Mutating a nanobody against a carrier domain-containing protein

The target is a carrier domain-containing protein from Pseudonocardiaceae.

Target sequence: MPQQEVHAVVERFVRDINDSEHVEVPAAASLGEIGLDSLSIVDLLFKLEREFEVSIPDEALPNLTTVGALVEYVNSEKRGDI

Starting nanobody, numbered sequentially rather than by an antibody scheme: EVQLVESGGGLVQPGGSLRLSCTASGMVSSIIMMGWYRQAPGNQRELAATIFSAGFTEYADSVKGRFTISRDKNTVYLQMNSLKPEDTAVYYCHLVQRIAKGSYSQYWGQGTQVTVSS

The two are predicted to dock like this:
């Protein structure tokens, strides 16, 4: 997977949930404001854990309120070279 | 492998209150979230409230300010105040628990009827 795929995975997920290719998913966007409910957020987090082989513990959730925060967290948890 | 037992439903007048509870038993391990969905006849099941293990909560717009979700270990509660006829539904307990990295299981209760009628 390319190094910048984390944001792309989030974008695809959000667009699929909203059934729209035109939804913008900027780093500043709040996860709740771009159409993700609680279950969708869990699905996204677990998709990211699987795709990037990282761990996202429940305790990190209060700090992962925006797309950018989530992307940065996942990138910081990735280990080793691609 | 996990059982959810709801209680607290019933018949109440508009403006009244009810407190739902749901206890998870069996092979309960790393709970991610517990919550309540509701379904009125002829409608799709919709989220009412959810609480994450870290204490973060989410509410449907239709219940904000009136419903409060809380959790004590394996038991989740829904305090429902200022009830309206539109709140009439079967309320289902929902549990999501982690079983491995990137893997979770979901469980549903049998539902408890809440009826708001004069």
């Amino acid at each position: 997977m390319p190094q910048q795929e984390v944001h792309a995975v989030v974008e695809r997920f959000v667009r699929d949930i909203n059934d729209s290719e035109h939804v913008e998913v900027p780093a500043a966007a709040s996860l709740g404001e771009i159409g993700l409910d609680s279950l969708s957020i869990v699905d996204l987090l677990f998709k990211l854990e699987r795709e990037f082989e990282v761990s996202i513990p429940d305790e990190a959730l209060p700090n992962l309120t925006t797309v950018g925060a989530l992307v940065e967290y996942v990138n910081s948890e990735k280990r080793g070279d691609i | 492998e996990v059982q959810l037992v709801e209680s607290g439903g019933g018949l109440v007048q508009p403006g009244g209150s009810l407190r739902l509870s749901c206890t998870a038993s069996g092979m309960v391990s790393s709970i991610i979230m517990m919550g309540w969905y509701r379904q009125a006849p002829g409608n799709q099941r919709e989220l009412a409230a959810t609480i994450f293990s870290a204490g973060f909560t989410e509410y449907a717009d239709s219940v904000k300010g009136r419903f409060t979700i809380s959790r004590d270990k394996n038991t989740v509660y829904l305090q429902m105040n200022s009830l309206k006829p539109e709140d009439t539904a079967v309320y289902y307990c929902h549990l999501v628990q982690r079983i491995a990295k990137g893997s979770y299981s979901q469980y549903w209760g049998q539902g408890t009827q809440v009826t708001v009628s004069s």

Every structure and binding outcome here is computed, not measured.

What happens when the nanobody takes the mutations Thr50 to Leu, Phe52 to Met and Arg98 to Trp? In CDR2, Thr50 grazes target Ser38 and Phe52 rests against it. In CDR3, Arg98 lies against target Phe46, forms a salt bridge with Glu49 and hydrogen-bonds to the Ile56 backbone.

Predicted affinity is far lower than at the start, and no reliable complex emerges. Tryptophan cannot form the salt bridge, which is one plausible cause.

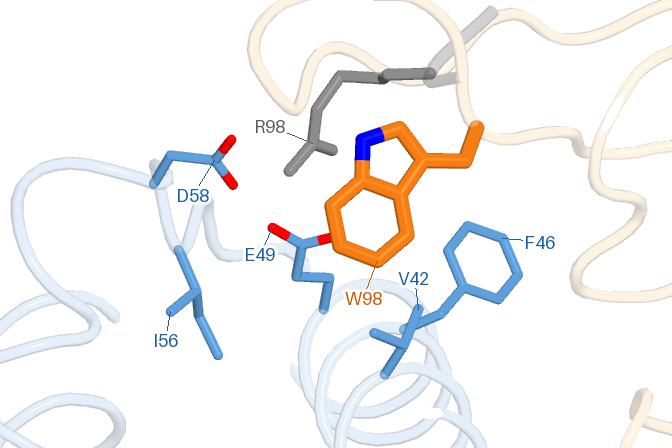
Arg98 to Trp near target Phe46, Glu49 and Ile56, with the old side chain gray, the new one orange and target residues blue. The close-ups each come from a single predicted structure, whose polar contacts are dashed; the text counts only contacts that most of the models share.

How does the starting design respond to Val28 to Thr in CDR1 and Phe56 to Leu in CDR2? Neither original residue touches the target consistently.

The pair is predicted to strengthen binding, and this variant becomes the current lead. The new residues make no steady contact either, so direct contacts do not explain the gain.

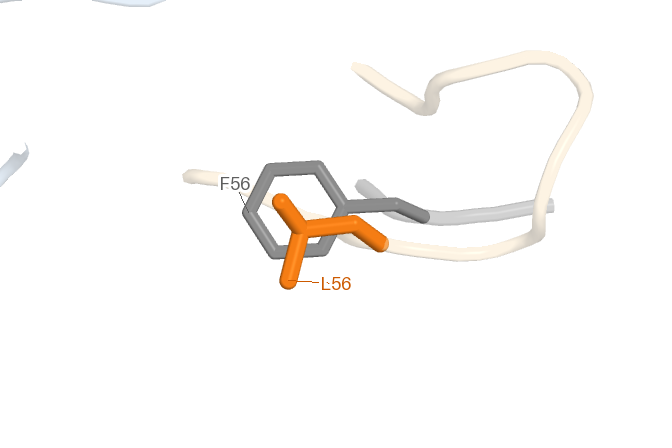
Phe56 to Leu, with no target residue near enough to show.

What follows from Ile32 to Val, Phe52 to Asn, Arg98 to Pro and Tyr104 to Val? Ile32 in CDR1 and Tyr104 in CDR3 both touch target Val42 and Phe46. Phe52 meets target Ser38 and Leu61, while Arg98 pairs with target Glu49 and Asp58.

The set is predicted to be strongly deleterious, leaving the nanobody's placement uncertain. Proline lacks arginine's charge and restricts the loop backbone, and losing the ring at position 52 may add to the cost.

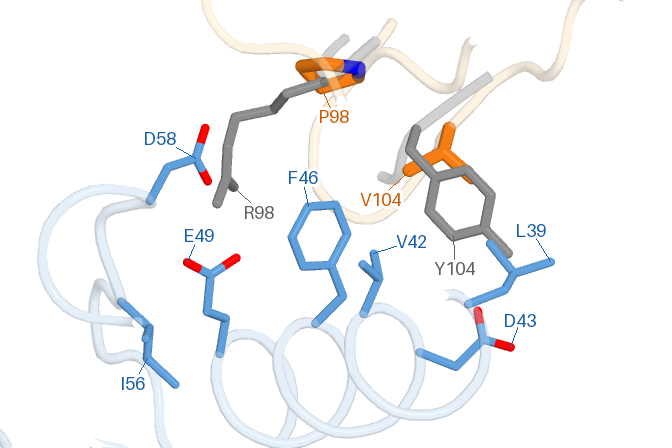
Tyr104 to Val and Arg98 to Pro, overlaid on the earlier pose near target Val42, Phe46, Glu49 and Asp58.

What do Lys101 to Leu and Tyr104 to Gly do in CDR3? Lys101 lies along target Glu49, Val54 and Ser55, hydrogen-bonding to the Val54 backbone. Tyr104 covers target Leu39, Val42 and Phe46 and hydrogen-bonds to Asp43.

Together they are predicted to weaken binding, and the complex cannot be modelled confidently. Perhaps this lead has too little grip elsewhere to offset the lost packing and hydrogen bonds.

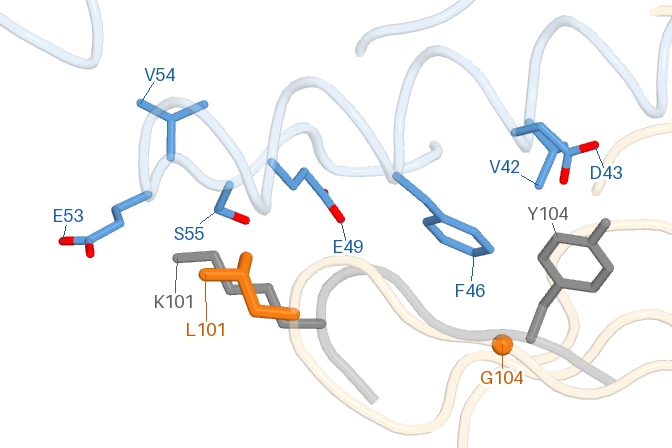
Lys101 to Leu and Tyr104 to Gly beside target Asp43, Phe46, Glu49 and Val54.

How does the lead fare with Ser30 to Thr, Phe52 to Tyr and Ala100 to Gln? Ser30 in CDR1 brushes target Asp58, Phe52 sits against target Ser38 and Leu61, and Ala100 in CDR3 skims target Phe46.

Predicted affinity is lower. Thr30 keeps its light contact, Gln100 has no steady partner, and Tyr52 only grazes target Ser38, Ile41 and Leu61. Nanobody Ile32 also loses target Val42. The added hydroxyl may keep the ring from seating closely.

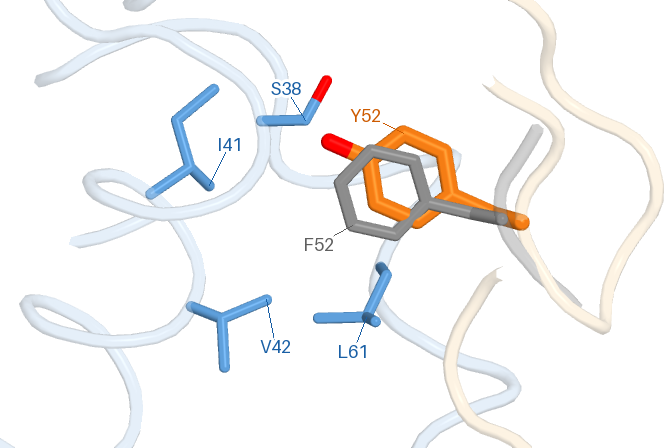
Phe52 to Tyr among target Ser38, Ile41, Val42 and Leu61.

What if Ser30 to Thr comes with Gly102 to Ser, Tyr104 to Ile and Gln106 to Lys? Ser30 lies by target Asp58. In CDR3, the Gly102 backbone hydrogen-bonds to target Glu49 and Arg50, Tyr104 covers the patch around target Val42, and Gln106 touches target Leu39.

This combination is predicted to weaken binding greatly, with no dependable bound structure. Glycine allows backbone shapes that other residues resist, so serine may distort the loop.

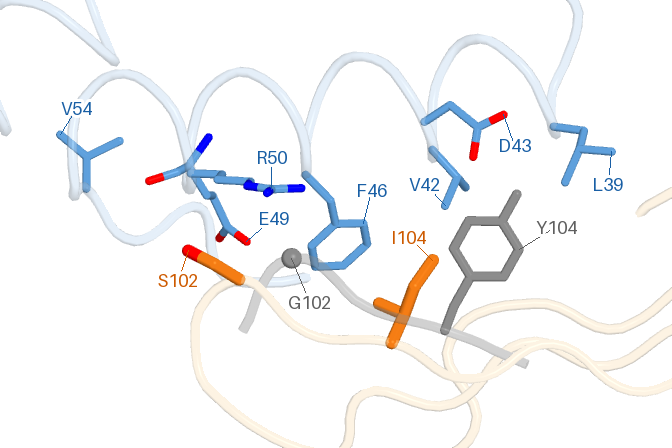
Tyr104 to Ile and Gly102 to Ser near target Val42, Phe46, Glu49 and Arg50.

What is the effect of Ile32 to Thr with Lys101 to Leu? Ile32 contacts target Val42 and Phe46, and Lys101 contacts target Glu49, Val54 and Ser55.

Predicted affinity is much lower, and the binding arrangement is unresolved. A polar hydroxyl may suit the hydrophobic patch facing position 32 poorly, though the trial does not separate the mutations.

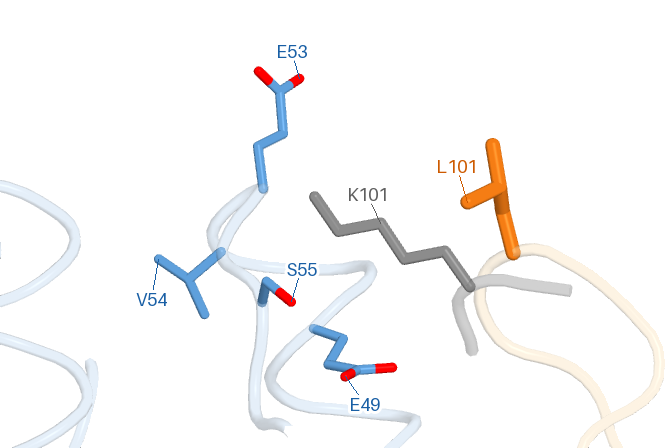
Lys101 to Leu, overlaid on the earlier pose beside target Glu49, Val54 and Ser55.

How do Ser103 to Thr and Gln106 to Ala compare with the current lead? In CDR3, Ser103 just reaches target Phe46, and Gln106 leans on target Leu39.

The pair is predicted to be deleterious and yields no trustworthy complex. Alanine may be too short to reach target Leu39.

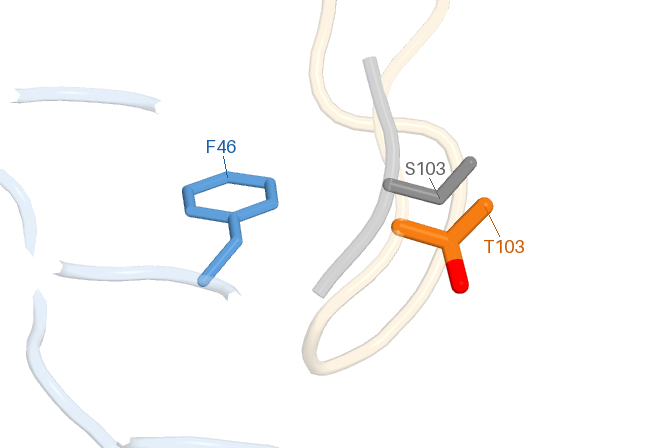
Ser103 to Thr next to target Phe46.

What comes of Phe52 to Tyr alongside Ser53 to Asn? In CDR2, Phe52 presses on target Ser38 and Leu61, and Ser53 lightly touches target Asp58.

These mutations are predicted to weaken binding. Asn53 still only brushes target Asp58. Tyr52 touches target Ser38 and hydrogen-bonds to its backbone but no longer packs against Leu61, suggesting that the new bond does not repay the lost hydrophobic contact.

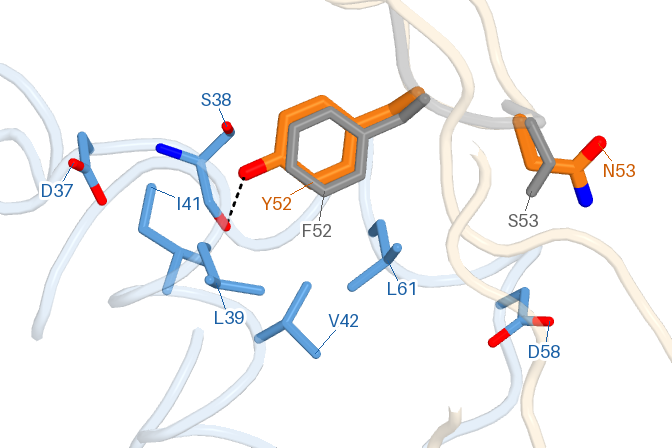
Phe52 to Tyr and Ser53 to Asn near target Ser38, Asp58 and Leu61.

Where do Glu58 to Lys, Gly102 to Asn and Ser103 to Trp take the design? Nanobody Glu58, in CDR2, sits against target Asp37 and hydrogen-bonds to Ser38. Gly102 bonds to target Glu49 and Arg50, and Ser103 skims target Phe46.

Predicted affinity is lower, with no clear binding mode. Lysine near an aspartate looks reasonable, so the trouble may lie in the bulk added to CDR3.

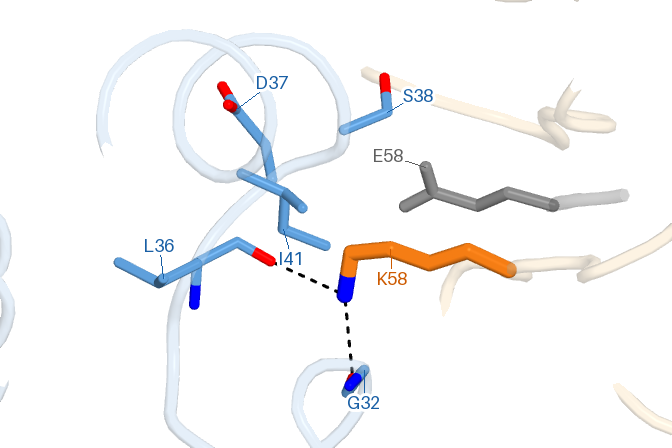
Glu58 to Lys beside target Asp37, Ser38 and Ile41.

What happens with Ile32 to Val, Glu58 to Met and Lys101 to Leu? Ile32 touches target Val42 and Phe46, Glu58 meets target Asp37 and Ser38, and Lys101 hydrogen-bonds to the backbone of target Val54.

The trio is predicted to be beneficial and is carried into the current lead. Val32 keeps target Val42, and Leu101 rests on target Glu49 and Ser55 without the hydrogen bond. Met58 fits against target Asp37, Ser38 and Ile41, while nanobody Thr50 gains packing and a hydrogen bond with target Ser38. Methionine plausibly relieves repulsion between neighboring acids and adds hydrophobic contact, although its share of the gain is not isolated.

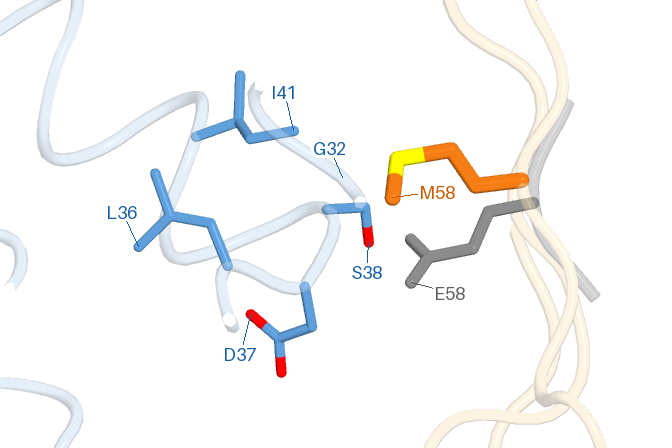
Glu58 to Met beside target Asp37, Ser38 and Ile41.

How does this lead respond to Ser29 to Leu, Met33 to Ala, Leu56 to Glu and Ser103 to Thr? In CDR1, Ser29 has no steady contact, while Met33 spans target Ser38, Leu39 and Val42. Leu56 now touches target Leu61, and Ser103 grazes target Phe46.

Predicted affinity is far lower. Ala33 loses its contacts, Glu56 only brushes target Leu61, Pro62 and Thr65, and nanobody Val32 leaves target Val42. Lost hydrophobic packing probably outweighs the hydrogen bonds that nanobody Tyr37 gains with target Asp37, Ser38 and Leu39.

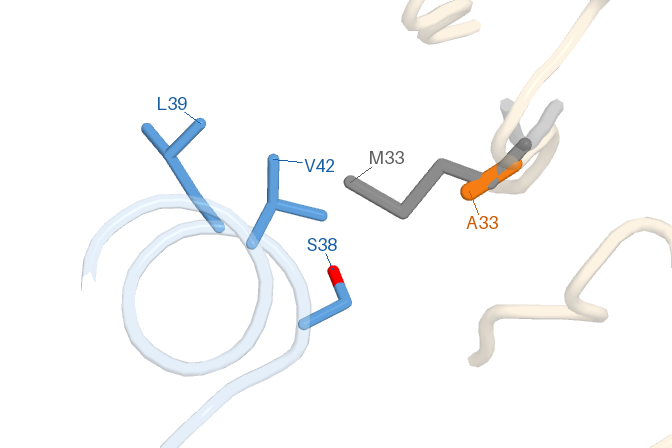
Met33 to Ala near target Ser38, Leu39 and Val42.

What results from Ala54 to His, Gly102 to Asp and Tyr104 to Lys? Ala54 in CDR2 sits on target Pro62, Gly102 bonds to target Glu49 and Arg50, and Tyr104 covers target Leu39, Val42, Asp43 and Phe46.

The set is predicted to weaken binding sharply, and no convincing complex is found. Aspartate could strain the loop or repel target Glu49, while lysine brings charge to a largely hydrophobic patch.

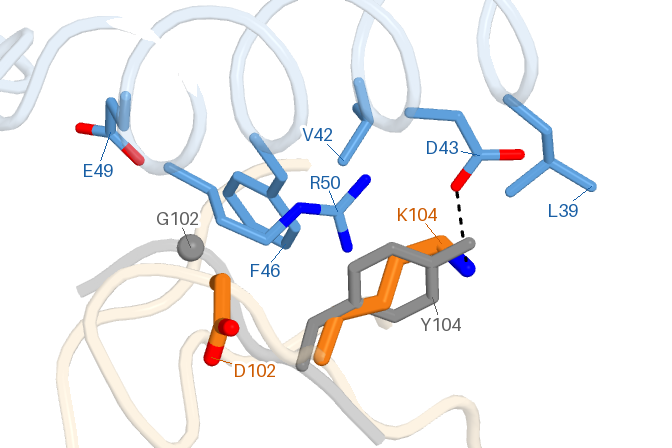
Tyr104 to Lys and Gly102 to Asp near target Asp43, Phe46, Glu49 and Arg50.

What about Thr57 to Leu, Gln97 to Lys, Tyr104 to Gly and Gln106 to Val? Thr57 in CDR2 and Gln97 in CDR3 have no steady contacts. Tyr104 covers the hydrophobic patch and hydrogen-bonds to target Asp43, and Gln106 touches target Leu39.

Predicted affinity is higher, and all four mutations join the current lead. Leu57 and Lys97 stay off the target, Gly104 just reaches target Phe46, and Val106 rests on target Leu39. Nanobody Val32 loses target Val42, but framework Tyr37 gains hydrogen bonds to target Asp37 and Ser38. The nanobody may settle differently without the large ring. Leu101 and Gly104 were earlier predicted to be deleterious together, so their effect appears to depend on context.

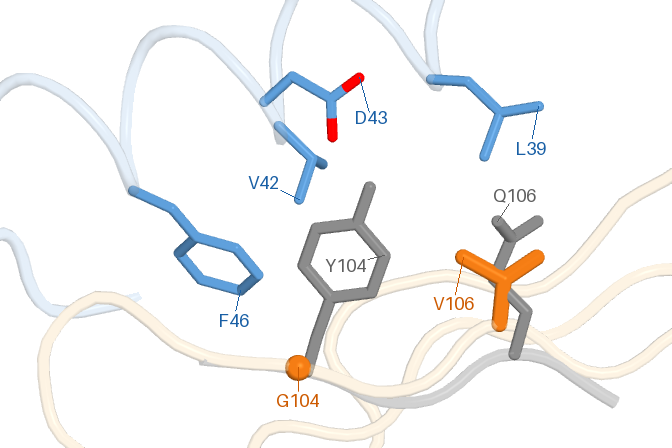
Tyr104 to Gly and Gln106 to Val near target Leu39, Val42, Asp43 and Phe46.

How do Ser29 to Phe, Ser103 to Thr and Ser105 to Val affect the design? Of these serines, only Ser103 reaches the target, lightly, at Phe46.

The mutations are predicted to be neutral, and the lead stays as it is. Nanobody Val96 gains contact with target Phe46, but Thr103 still only skims that ring, and Phe29 and Val105 find no steady partner. These positions probably contribute little directly.

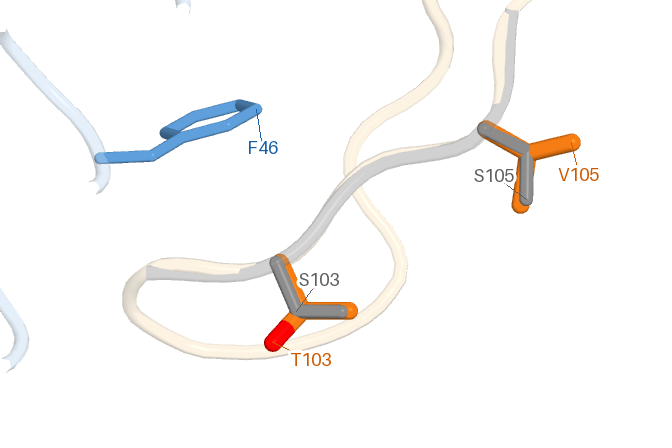
Ser103 to Thr and Ser105 to Val with target Phe46.

What follows from Phe52 to Leu, Ser53 to Asn, Leu101 to Arg and Gly104 to Ala? Phe52 meets target Ser38 and Leu61, and Ser53 now hydrogen-bonds to target Asp58. Leu101 lies along target Glu49, Val54 and Ser55, and Gly104 brushes target Phe46.

This variant is predicted to be highly deleterious. Asn53 keeps the hydrogen bond, Arg101 adds one to the backbone of target Glu53, and Ala104 packs against target Phe46. However, Leu52 only grazes target Ser38, and both it and nanobody Leu56 lose target Leu61, which likely matters more than those gains.

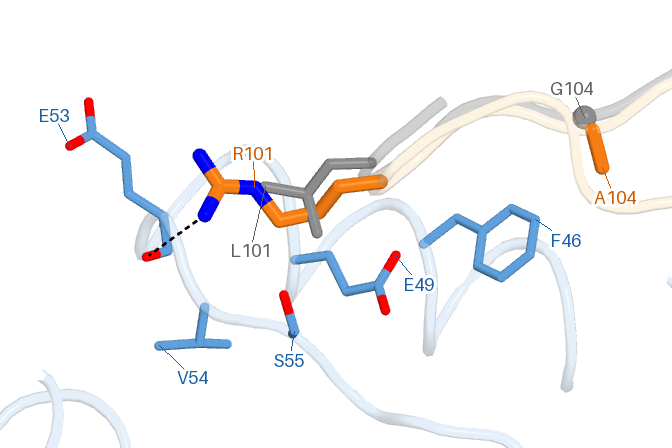
Leu101 to Arg and Gly104 to Ala near target Phe46, Glu49, Glu53 and Val54.

What do Arg98 to Tyr, Leu101 to Met and Gly102 to Asn do together? Arg98 bridges target Glu49 and Asp58 and bonds to the Ile56 backbone. Leu101 and Gly102 also engage target Glu49 and its surroundings.

Predicted affinity is much lower, and the nanobody cannot be placed with confidence. Losing the positive charge between the acids and losing glycine's flexibility are both credible causes.

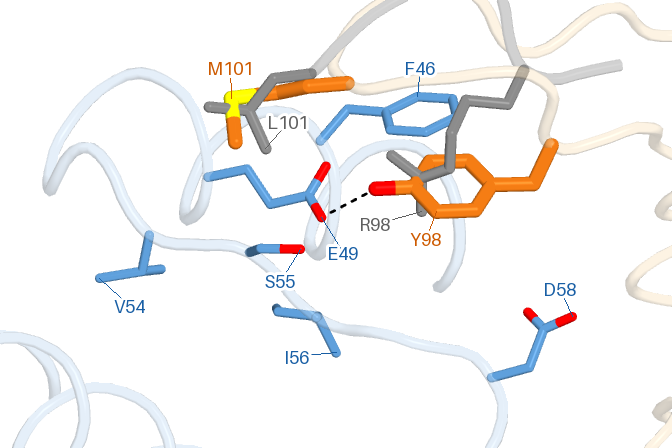
Arg98 to Tyr and Leu101 to Met near target Glu49, Val54, Ile56 and Asp58.

How does the lead fare with Ile31 to Tyr, Phe52 to Val and Ser103 to Asn? Ile31 in CDR1 grazes target Asp58, Phe52 rests on target Ser38 and Leu61, and Ser103 skims target Phe46.

The changes are predicted to weaken binding greatly, and each new residue makes only glancing contact. Nanobody Val32 and Ser53 gain contacts, but Leu56 loses target Leu61 and Thr65, and Val106 loses target Leu39. Valine is probably too small to replace the ring at position 52.

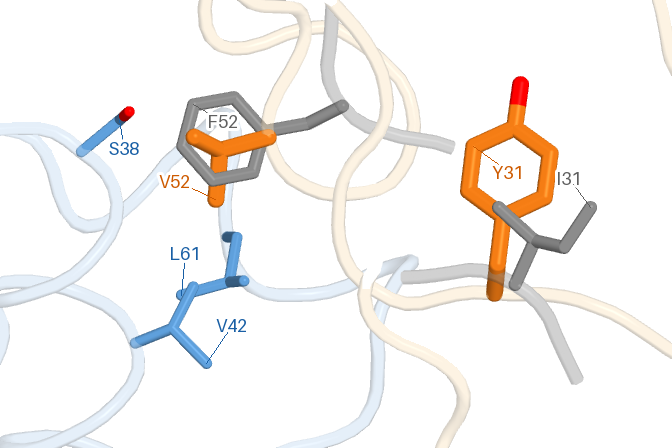
Phe52 to Val and Ile31 to Tyr with target Ser38, Val42 and Leu61.

What is the effect of Met33 to Phe, Met58 to Gly, Leu101 to Lys and Gly102 to Trp? Both methionines touch target Ser38 and nearby hydrophobic residues. Leu101 lies along target Glu49, Val54 and Ser55, and Gly102 bonds to target Glu49 and Arg50.

The combination is predicted to be strongly deleterious, with no reliable bound structure. Lys101 was present in earlier leads, so the likelier causes are lost packing at position 58 and crowding at 33 or 102.

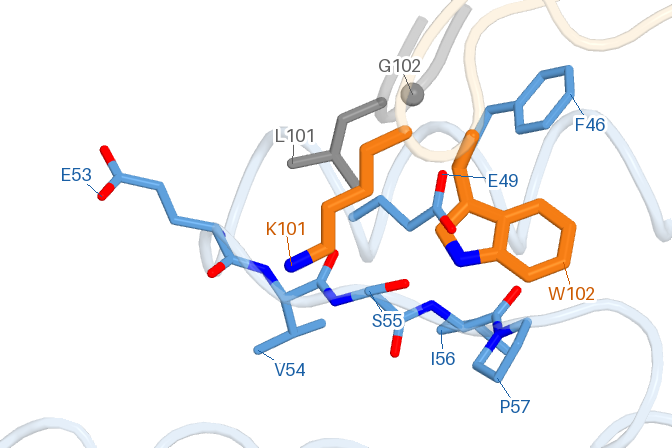
Gly102 to Trp and Leu101 to Lys, overlaid on the earlier pose near target Phe46, Glu49 and Val54.

The best design overall carries Val28 to Thr, Ile32 to Val, Phe56 to Leu, Thr57 to Leu, Glu58 to Met, Gln97 to Lys, Lys101 to Leu, Tyr104 to Gly and Gln106 to Val. Its predicted affinity is far higher than the starting design's, and its interface is modelled with moderate confidence.

Final sequence: EVQLVESGGGLVQPGGSLRLSCTASGMTSSIVMMGWYRQAPGNQRELAATIFSAGLLMYADSVKGRFTISRDKNTVYLQMNSLKPEDTAVYYCHLVKRIALGSGSVYWGQGTQVTVSS

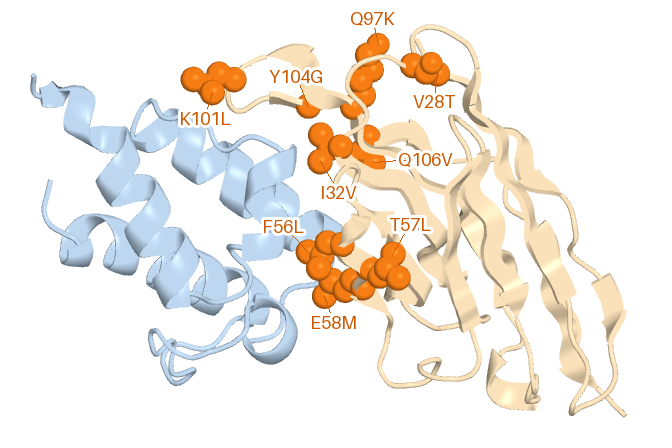
The whole final complex, with the target pale blue, the nanobody pale orange and side chains that differ from the start as orange spheres.

The predictions favor a binder that surrounds the target surface from Asp37 to Val42 with uncharged, mostly hydrophobic side chains. Nanobody Met33, Met58 and Val106 supply packing there, helped by framework Leu47 and Trp108, while Tyr37 and Thr50 supply hydrogen bonds. Toward target Leu61, Pro62 and Thr65, the favored arrangement is Phe52, a small Ala54 and a hydrophobic Leu56, with Ser53 bonding to target Asp58. In CDR3, the predictions favor a positive Arg98 between target Glu49 and Asp58, Leu101 against target Val54 and Ser55, and Gly102 for backbone bonds to target Glu49 and Arg50.

They argue against replacing nanobody Phe52, Arg98 or Gly102: every variant that does so has lower predicted affinity, although each also carries other mutations. More tentatively, they disfavor shrinking Met33, a polar residue at nanobody position 32, and acids at 56 or 58. Position 104 can do without its aromatic ring when the surrounding sequence suits the change.